# Design review: a nanobody against the ribonuclease VapC

## The starting design and its site

The starting design is a 118-residue nanobody (VHH) that sits on a mostly helical face of the ribonuclease VapC from Pseudomonadota. Every structure and binding outcome here comes from computation, and none has been measured.

Target sequence, possibly one domain of the protein: MTGITDRYLLDTNIWSALIRRTNAGLIKRFEGLERGRLALSPIVLGELQVGYYKGDRTPKRLAVIETIRTSSELLTINNRIADTYSQLRAQLEQAGTAIGPNDTWIAAEALHHKLVLVTDNVREFSRVPGLQVENWL

Starting nanobody: EVQLVESGGGLVQPGRSLTLSCAASGFNVQLFRVGWYRQAPGKQRELVAAIVATSTDYADSVKGRFTISRDNAKNSIYLQMNSLRPEDTALYYCAAESLWDEDNKVYWGQGTQVTVSS

In silico complex, binder last:
């Protein structure tokens, strides 16, 4: 059981699983989330919107994207996030454990804002010191 | 358990107003397409108004007279019904449609009766 005040940052794969409706447990947990518990990375939003613009662009798919945006606190990439990113990236490169470029930004956002990162890519994100990681799949 | 509880129905004269309320529990209204349907005797249930994200949708017969709203902090949905007419007489249901459930499951309240007559 996570803490009452925990806020979550879902990565692109978790959102994609929700959109594809591939995991009933994930859907149930997501639909029961209290107001104010979700943060949204602009990098994750961008990745999701690529799929929308490449696909059918149906009213239902638009409603899904709009619900994601309006139910979540949209984060910003600012000087403070860039500093966290730079320190993280330097640490990972010096340790020989670099992770993907978009994933490094997402991890920096989660670290800076003290969010729990929700992902199925635990192997990659476990390389990030101090990051709280959960897999809801 | 998902629950929707309507209130605010009653008997009113034509031209008057009512506000319907729907208290939701067991789910976050922000994550659903939520709305109001109505069913008059001998007729099929029809959409009155719905809200999803920032978008609203209204039946043509109620545009300009009815306003749907959602209060996310109270997890509640409202229908402001102005300039009521006898043809608005119906049992009004609050409804929530999952955007995420593969079966497109719709949850329904028990309904609240609105009767418009002189």
């Amino acid at each position: 059981m996570t803490g009452i005040t925990d806020r979550y940052l879902l990565d692109t794969n978790i959102w994609s699983a929700l959109i594809r409706r591939t995991n009933a447990g994930l859907i149930k947990r997501f639909e029961g989330l209290e107001r104010g518990r979700l943060a949204l990375s602009p990098i994750v939003l961008g990745e999701l919107q690529v799929g929308y613009y490449k696909g059918d662009r149906t009213p239902k798919r638009l409603a899904v994207i709009e619900t994601i945006r309006t139910s979540s606190e949209l984060l910003t990439i600012n000087n403070r996030i860039a500093d966290t990113y730079s320190q993280l990236r330097a640490q990972l490169e010096q340790a020989g454990t670099a992770i993907g470029p978009n994933d490094t930004w997402i991890a920096a956002e989660a670290l800076h804002h003290k969010l729990v990162l929700v992902t199925d890519n635990v192997r990659e994100f476990s390389r990030v010191p101090g990051l709280q990681v959960e897999n809801w799949l | 358990e998902v629950q929707l509880v309507e209130s605010g129905g009653g008997l009113v004269q034509p031209g008057r107003s009512l506000t319907l309320s729907c208290a939701a529990s067991g789910f976050n209204v922000q994550l659903f397409r939520v709305g109001w349907y109505r069913q008059a005797p001998g007729k099929q249930r029809e959409l009155v108004a719905a809200i999803v994200a920032t978008s609203t949708d209204y039946a043509d017969s109620v545009k300009g007279r009815f306003t749907i709203s959602r209060d996310n902090a109270k997890n509640s949905i409202y229908l402001q019904m102005n300039s009521l007419r006898p043809e608005d007489t119906a049992l009004y249901y609050c409804a929530a449609e999952s955007l995420w459930d593969e079966d497109n499951k719709v949850y329904w309240g028990q309904g609240t009766q609105v009767t418009v007559s002189s």

Residues are numbered sequentially along each chain, not by an antibody scheme.

In the binder's CDR3, Trp100 lies in a largely hydrophobic patch formed by target Leu18, Ile27, Phe30, Glu31, Val64, Thr67 and Ile68. Binder Leu99 and Glu102 meet target Arg21, while binder Ser98 and Asn104 hydrogen-bond to target Glu31 and Lys60, respectively. CDR1 covers target Phe30 and Glu31 and reaches Leu33, Thr70 and Ser71. CDR2 rests on target Ala63 and Glu66.

All mutations are in the binder. Each mutant is built on and compared with the reference, the best design up to that point.

## CDR1 and CDR3 around target Arg21 and Glu31

L31G with D101G is predicted to be strongly deleterious. In the reference, binder Leu31 lies against target Phe30 and Glu31, while binder Asp101 only grazes target Arg21 and Glu31. The mutant cannot be placed reliably on the target. The glycines may remove packing and loosen both loops, but their effects cannot be separated.

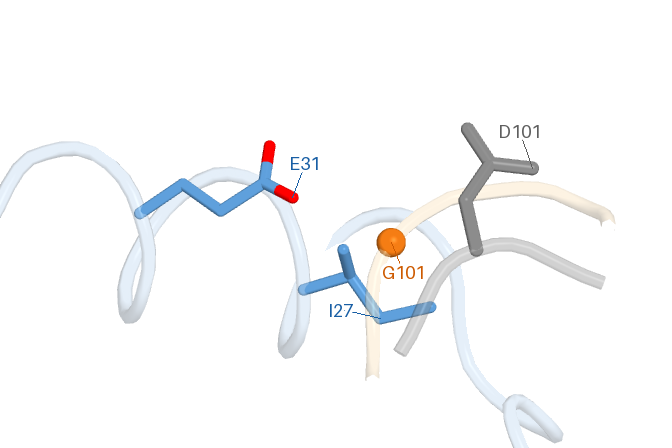
D101G near target Ile27 and Glu31, with the old side chain in gray, the new residue in orange and target residues in blue. Only one of the repeated predictions is pictured each time, with dashes for its possible hydrogen bonds; some don't hold up in repeat predictions, and the text doesn't count them.

F32R with W100F is predicted to weaken binding. Binder Phe32 normally leans on target Glu31, and binder Trp100 covers the hydrophobic patch. No dependable pose emerges after the change. A smaller ring may leave part of the patch uncovered, and a flexible arginine may be a poor substitute for a flat ring, even beside an acid.

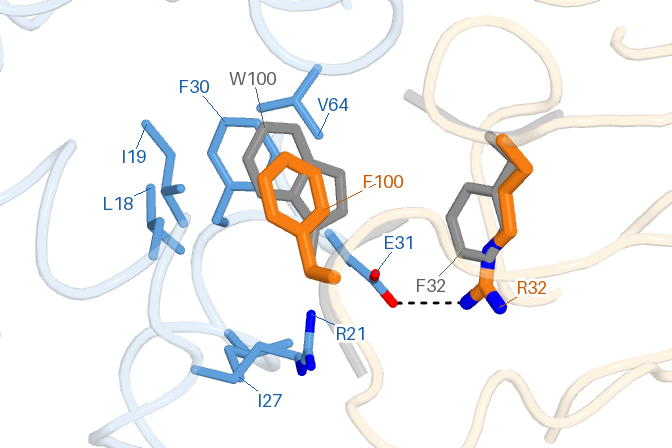
W100F and F32R among target Leu18, Arg21, Ile27, Phe30, Glu31 and Val64.

W100I with E102Y gives a predicted loss. It replaces both the binder's indole and the glutamate resting on target Arg21, and the binding mode becomes uncertain. Isoleucine is hydrophobic but lacks tryptophan's broad face, so size and shape may matter here, although the tyrosine could also be responsible.

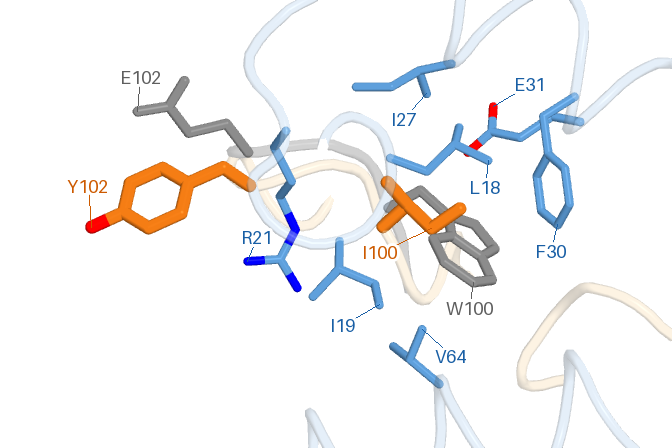
W100I and E102Y with target Leu18, Arg21, Ile27, Phe30, Glu31 and Val64.

## The CDR1 and CDR2 flanks

S55R is predicted to be neutral. Binder Ser55 has no consistent contact, whereas the arginine reaches target Leu62 and forms a salt bridge with target Glu66. Elsewhere, binder Leu99 gains contact with target Val64, and binder Asn28 loses its backbone hydrogen bond to target Glu31. These changes may offset each other.

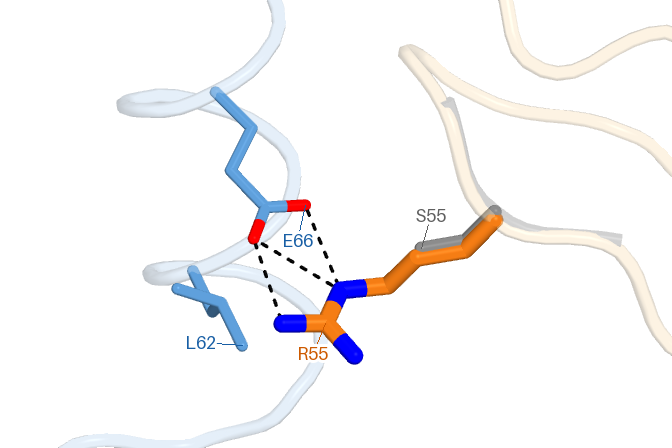
S55R beside target Leu62 and Glu66.

N28A with Q30Y leaves predicted affinity about the same. In the reference, binder Asn28 hydrogen-bonds to the backbone of target Glu31 and Leu33, and binder Gln30 to that of target Thr70. In the mutant the pose shifts: the alanine meets target Phe30, and the tyrosine lies along target Thr67 and Ser71, its backbone bonding to Thr67. Binder Leu31 and Phe32 trade their old partners for target Leu18 and Arg21, respectively, and binder Thr54 meets target Thr70. CDR1 appears to have another, comparable way to sit.

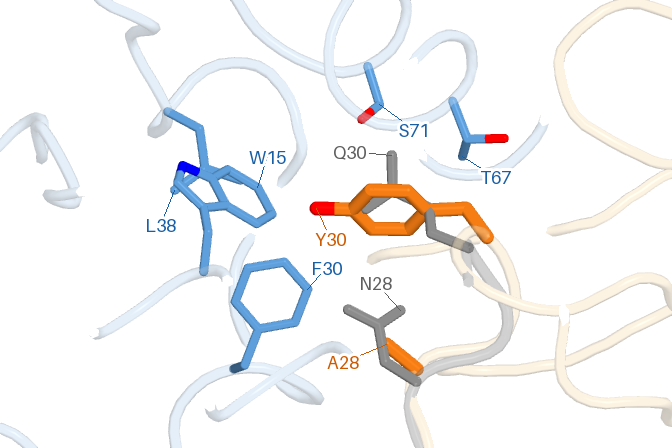
Q30Y and N28A near target Trp15, Phe30, Leu38, Thr67 and Ser71, with the old binder laid onto the new pose.

For N28G with E102K, the predicted effect is neutral. The glycine keeps the backbone-to-backbone bond with target Glu31, which needs no side chain, but loses the bond to target Leu33. Binder Gln30 also lets go of target Thr70. The lysine rests on target Arg21 as the glutamate did. Either the lost bonds matter little or the lysine makes up for them.

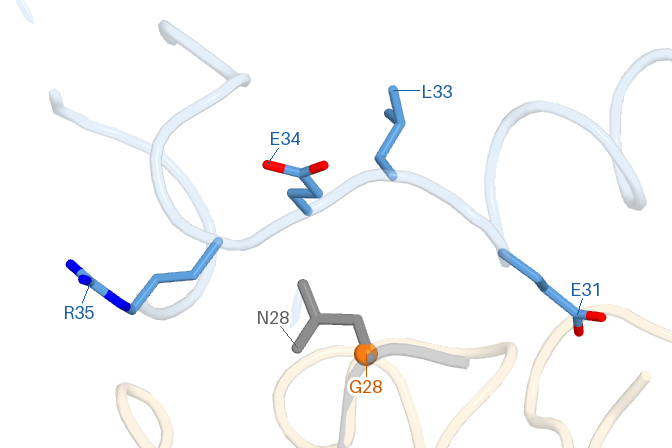
N28G beside target Glu31, Leu33, Glu34 and Arg35.

With A53T and E102R, predicted affinity decreases. Binder Ala53 sits against target Glu66 in the reference, and binder Glu102 against target Arg21, but the mutant has no trustworthy pose. A branched threonine might crowd the target helix, or the new arginine might fit poorly beside the target's own.

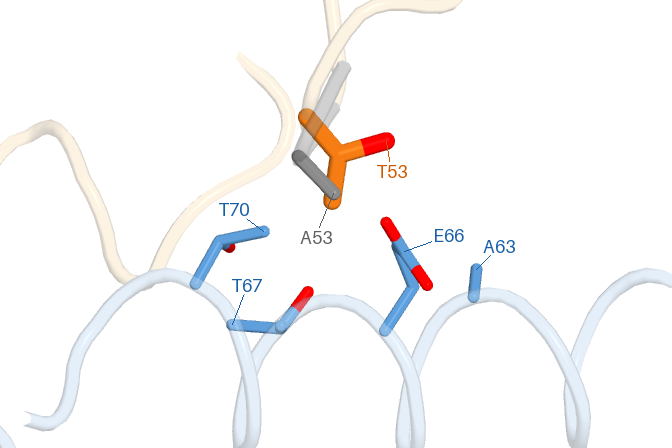
A53T facing target Ala63, Glu66, Thr67 and Thr70.

V34L with S55R is predicted to be beneficial, and this mutant replaces the starting design as the reference. Binder Arg55 again touches target Leu62 and pairs with target Glu66, this time without costing binder Asn28 its backbone bond. Since S55R alone is neutral, V34L appears to contribute, by itself or through the combination. Neither valine nor leucine there makes steady contact with the target, so the effect may be indirect, perhaps through support of the loops.

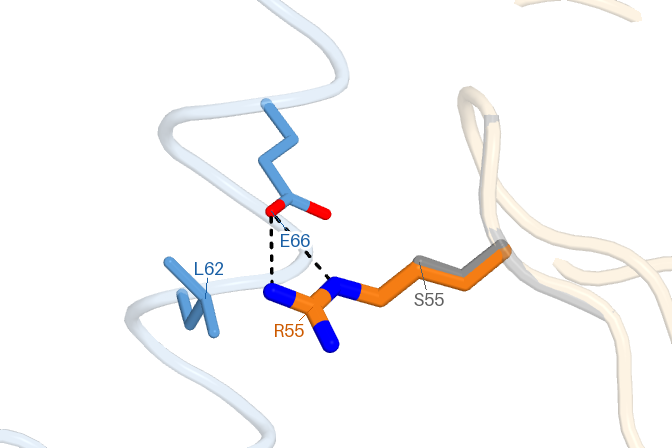
S55R with target Leu62 and Glu66.

## Polar positions near target Arg21, Lys60 and Thr70

F32S with D101E brings a large predicted loss. In this reference, binder Phe32 covers target Glu31, and the backbone of binder Asp101 hydrogen-bonds to target Arg21. The mutant's placement is unresolved. Serine offers little of the ring's surface, and the longer acid may disturb the CDR3 turn despite keeping its charge. Either could account for the result.

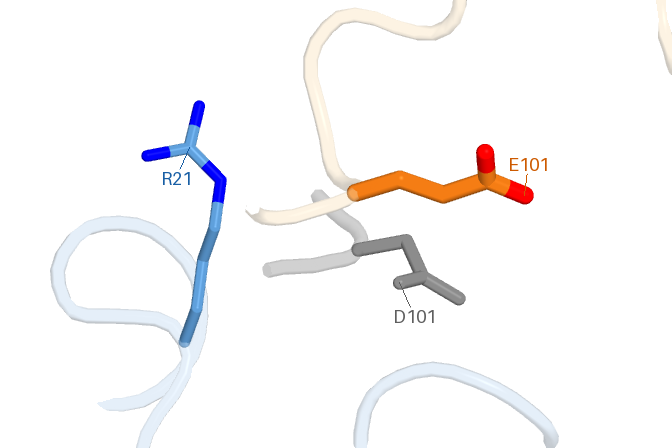
D101E next to target Arg21.

N104D makes no appreciable difference to predicted affinity. Binder Asn104 already hydrogen-bonds to target Arg21 and Lys60, and the aspartate turns these into salt bridges. The charges are complementary, but the cost of stripping water from a carboxylate may cancel the added attraction.

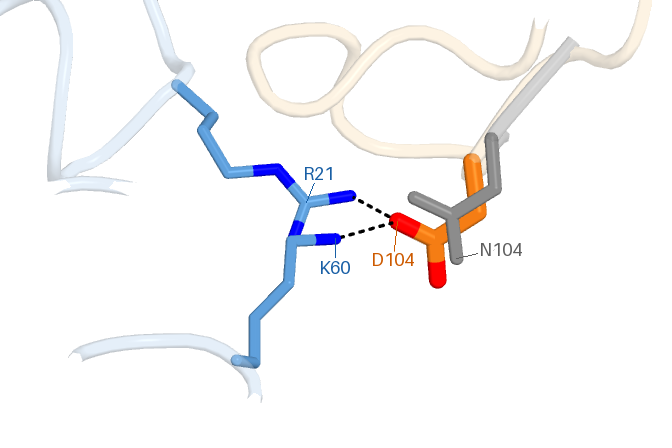
N104D with target Arg21 and Lys60.

T54D is predicted to be neutral. Threonine and aspartate alike only brush target Thr70, so the new charge has no evident partner.

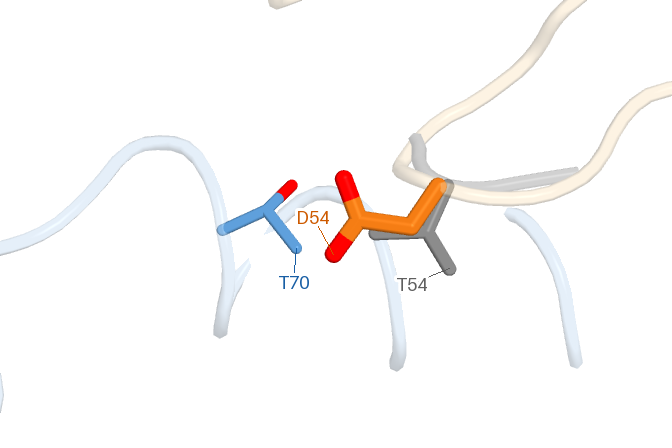
T54D near target Thr70.

E102K is predicted to strengthen binding and joins V34L and S55R in the reference. Both the old glutamate and the new lysine lie against target Arg21, so the contacts do not explain the gain, and simple charge pairing would suggest the opposite. The earlier neutral result with E102K may reflect a cost from N28G or the different background.

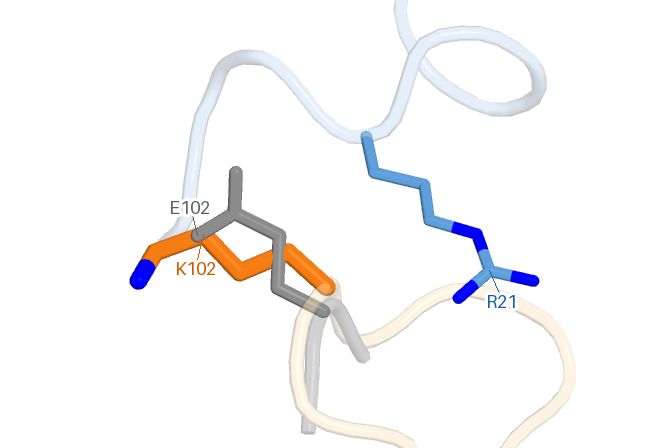
E102K beside target Arg21.

Combining T54D and N104D yields a predicted gain, and both are carried into the reference. Binder Asp54 still only skims target Thr70. Binder Asn104, which in the Lys102 background bonds to target Arg21 alone, gives way to an aspartate that forms salt bridges with target Arg21 and Lys60. Binder Leu99 also gains contact with target Ala63. Each mutation was neutral alone while the binder carried Glu102, so the aspartates may be more useful once that acid is replaced. They may instead depend on each other.

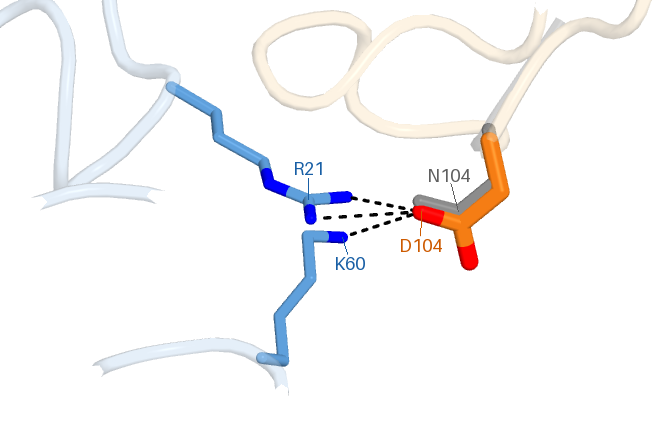
N104D alongside target Arg21 and Lys60.

## CDR1 and CDR3 packing along the target helices

F27L with L99I is predicted to be deleterious. Binder position 27 has only marginal contact with target Glu31 before and after. Binder Leu99 spans target Lys60, Ala63 and Thr67, and its backbone bonds to target Arg21. The isoleucine touches target Val64 and Thr67 without that bond, and binder Ala53 loses contact with target Thr70. Branching close to the backbone may reposition CDR3, though losing Phe27 could also unsettle the binder's CDR1.

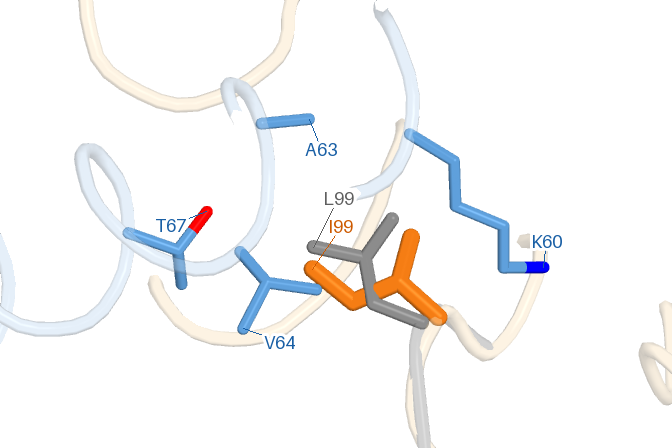
L99I among target Lys60, Ala63, Val64 and Thr67.

With L31W, predicted affinity decreases sharply. The leucine sits on target Phe30 and Glu31, whereas the tryptophan spreads across target Trp15, Phe30, Leu38, Thr67 and Ser71. Meanwhile, target Glu31 loses its backbone bond with binder Asn28 and its contact with binder Trp100, and binder Ala53 leaves target Thr70. The bulky ring seems to win its own contacts by displacing its neighbours.

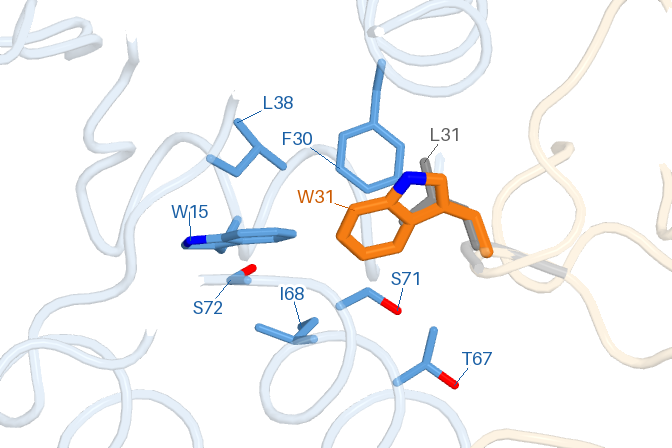
L31W among target Trp15, Phe30, Leu38, Thr67 and Ser71.

F27N with K102Y is predicted to weaken binding greatly. In the reference, binder Phe27 hardly reaches target Glu31 and binder Lys102 rests on target Arg21. The mutant gives no reliable complex to compare. A polar asparagine may deprive CDR1 of internal support, or tyrosine may suit position 102 poorly. Both mutants with that tyrosine lose ground, but neither isolates it.

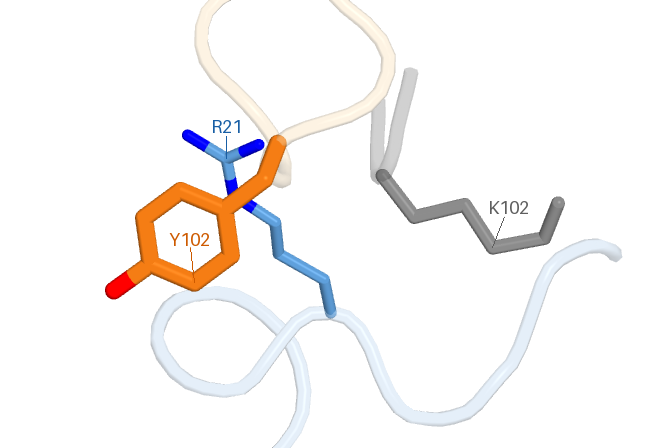
K102Y near target Arg21, with the mutant laid onto the earlier design's pose.

## The whole interface

The best design carries V34L, T54D, S55R, E102K and N104D. It shows a large predicted gain over the start, and its interface is modelled with confidence.

Final nanobody: EVQLVESGGGLVQPGRSLTLSCAASGFNVQLFRLGWYRQAPGKQRELVAAIVADRTDYADSVKGRFTISRDNAKNSIYLQMNSLRPEDTALYYCAAESLWDKDDKVYWGQGTQVTVSS

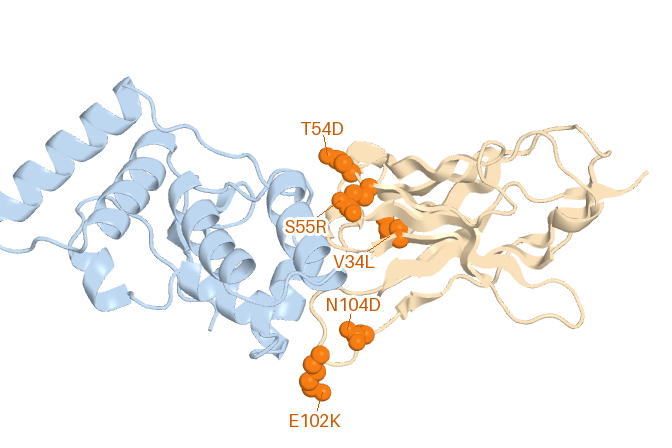
The final complex, with the target in pale blue, the binder in pale orange and the side chains that differ from the start as orange spheres.

The predictions favor keeping the binder's hydrophobic centre: a broad aromatic at 100, leucines at 31 and 99, and phenylalanine at 32. Only Leu31 is tested alone, so the case for the others rests on paired mutations. Around this centre, the best design keeps hydrogen bonds from binder Asn28, Gln30 and Ser98, and from the CDR3 backbone to target Arg21, although binder positions 28 and 30 tolerate change.

At the rim, the predictions favor a combination in the binder: Arg55 facing target Glu66, together with Leu34, and Lys102 with an Asp104 that reaches target Arg21 and Lys60, together with Asp54. Neither salt-bridging mutation gives a predicted gain alone.

The predictions argue most directly against tryptophan at binder position 31. With less certainty about the individual mutations, they also disfavor smaller residues at 100, glycine at 31, isoleucine at 99, threonine at 53, tyrosine or arginine at 102, and replacing the binder's Phe27, Phe32 or Asp101.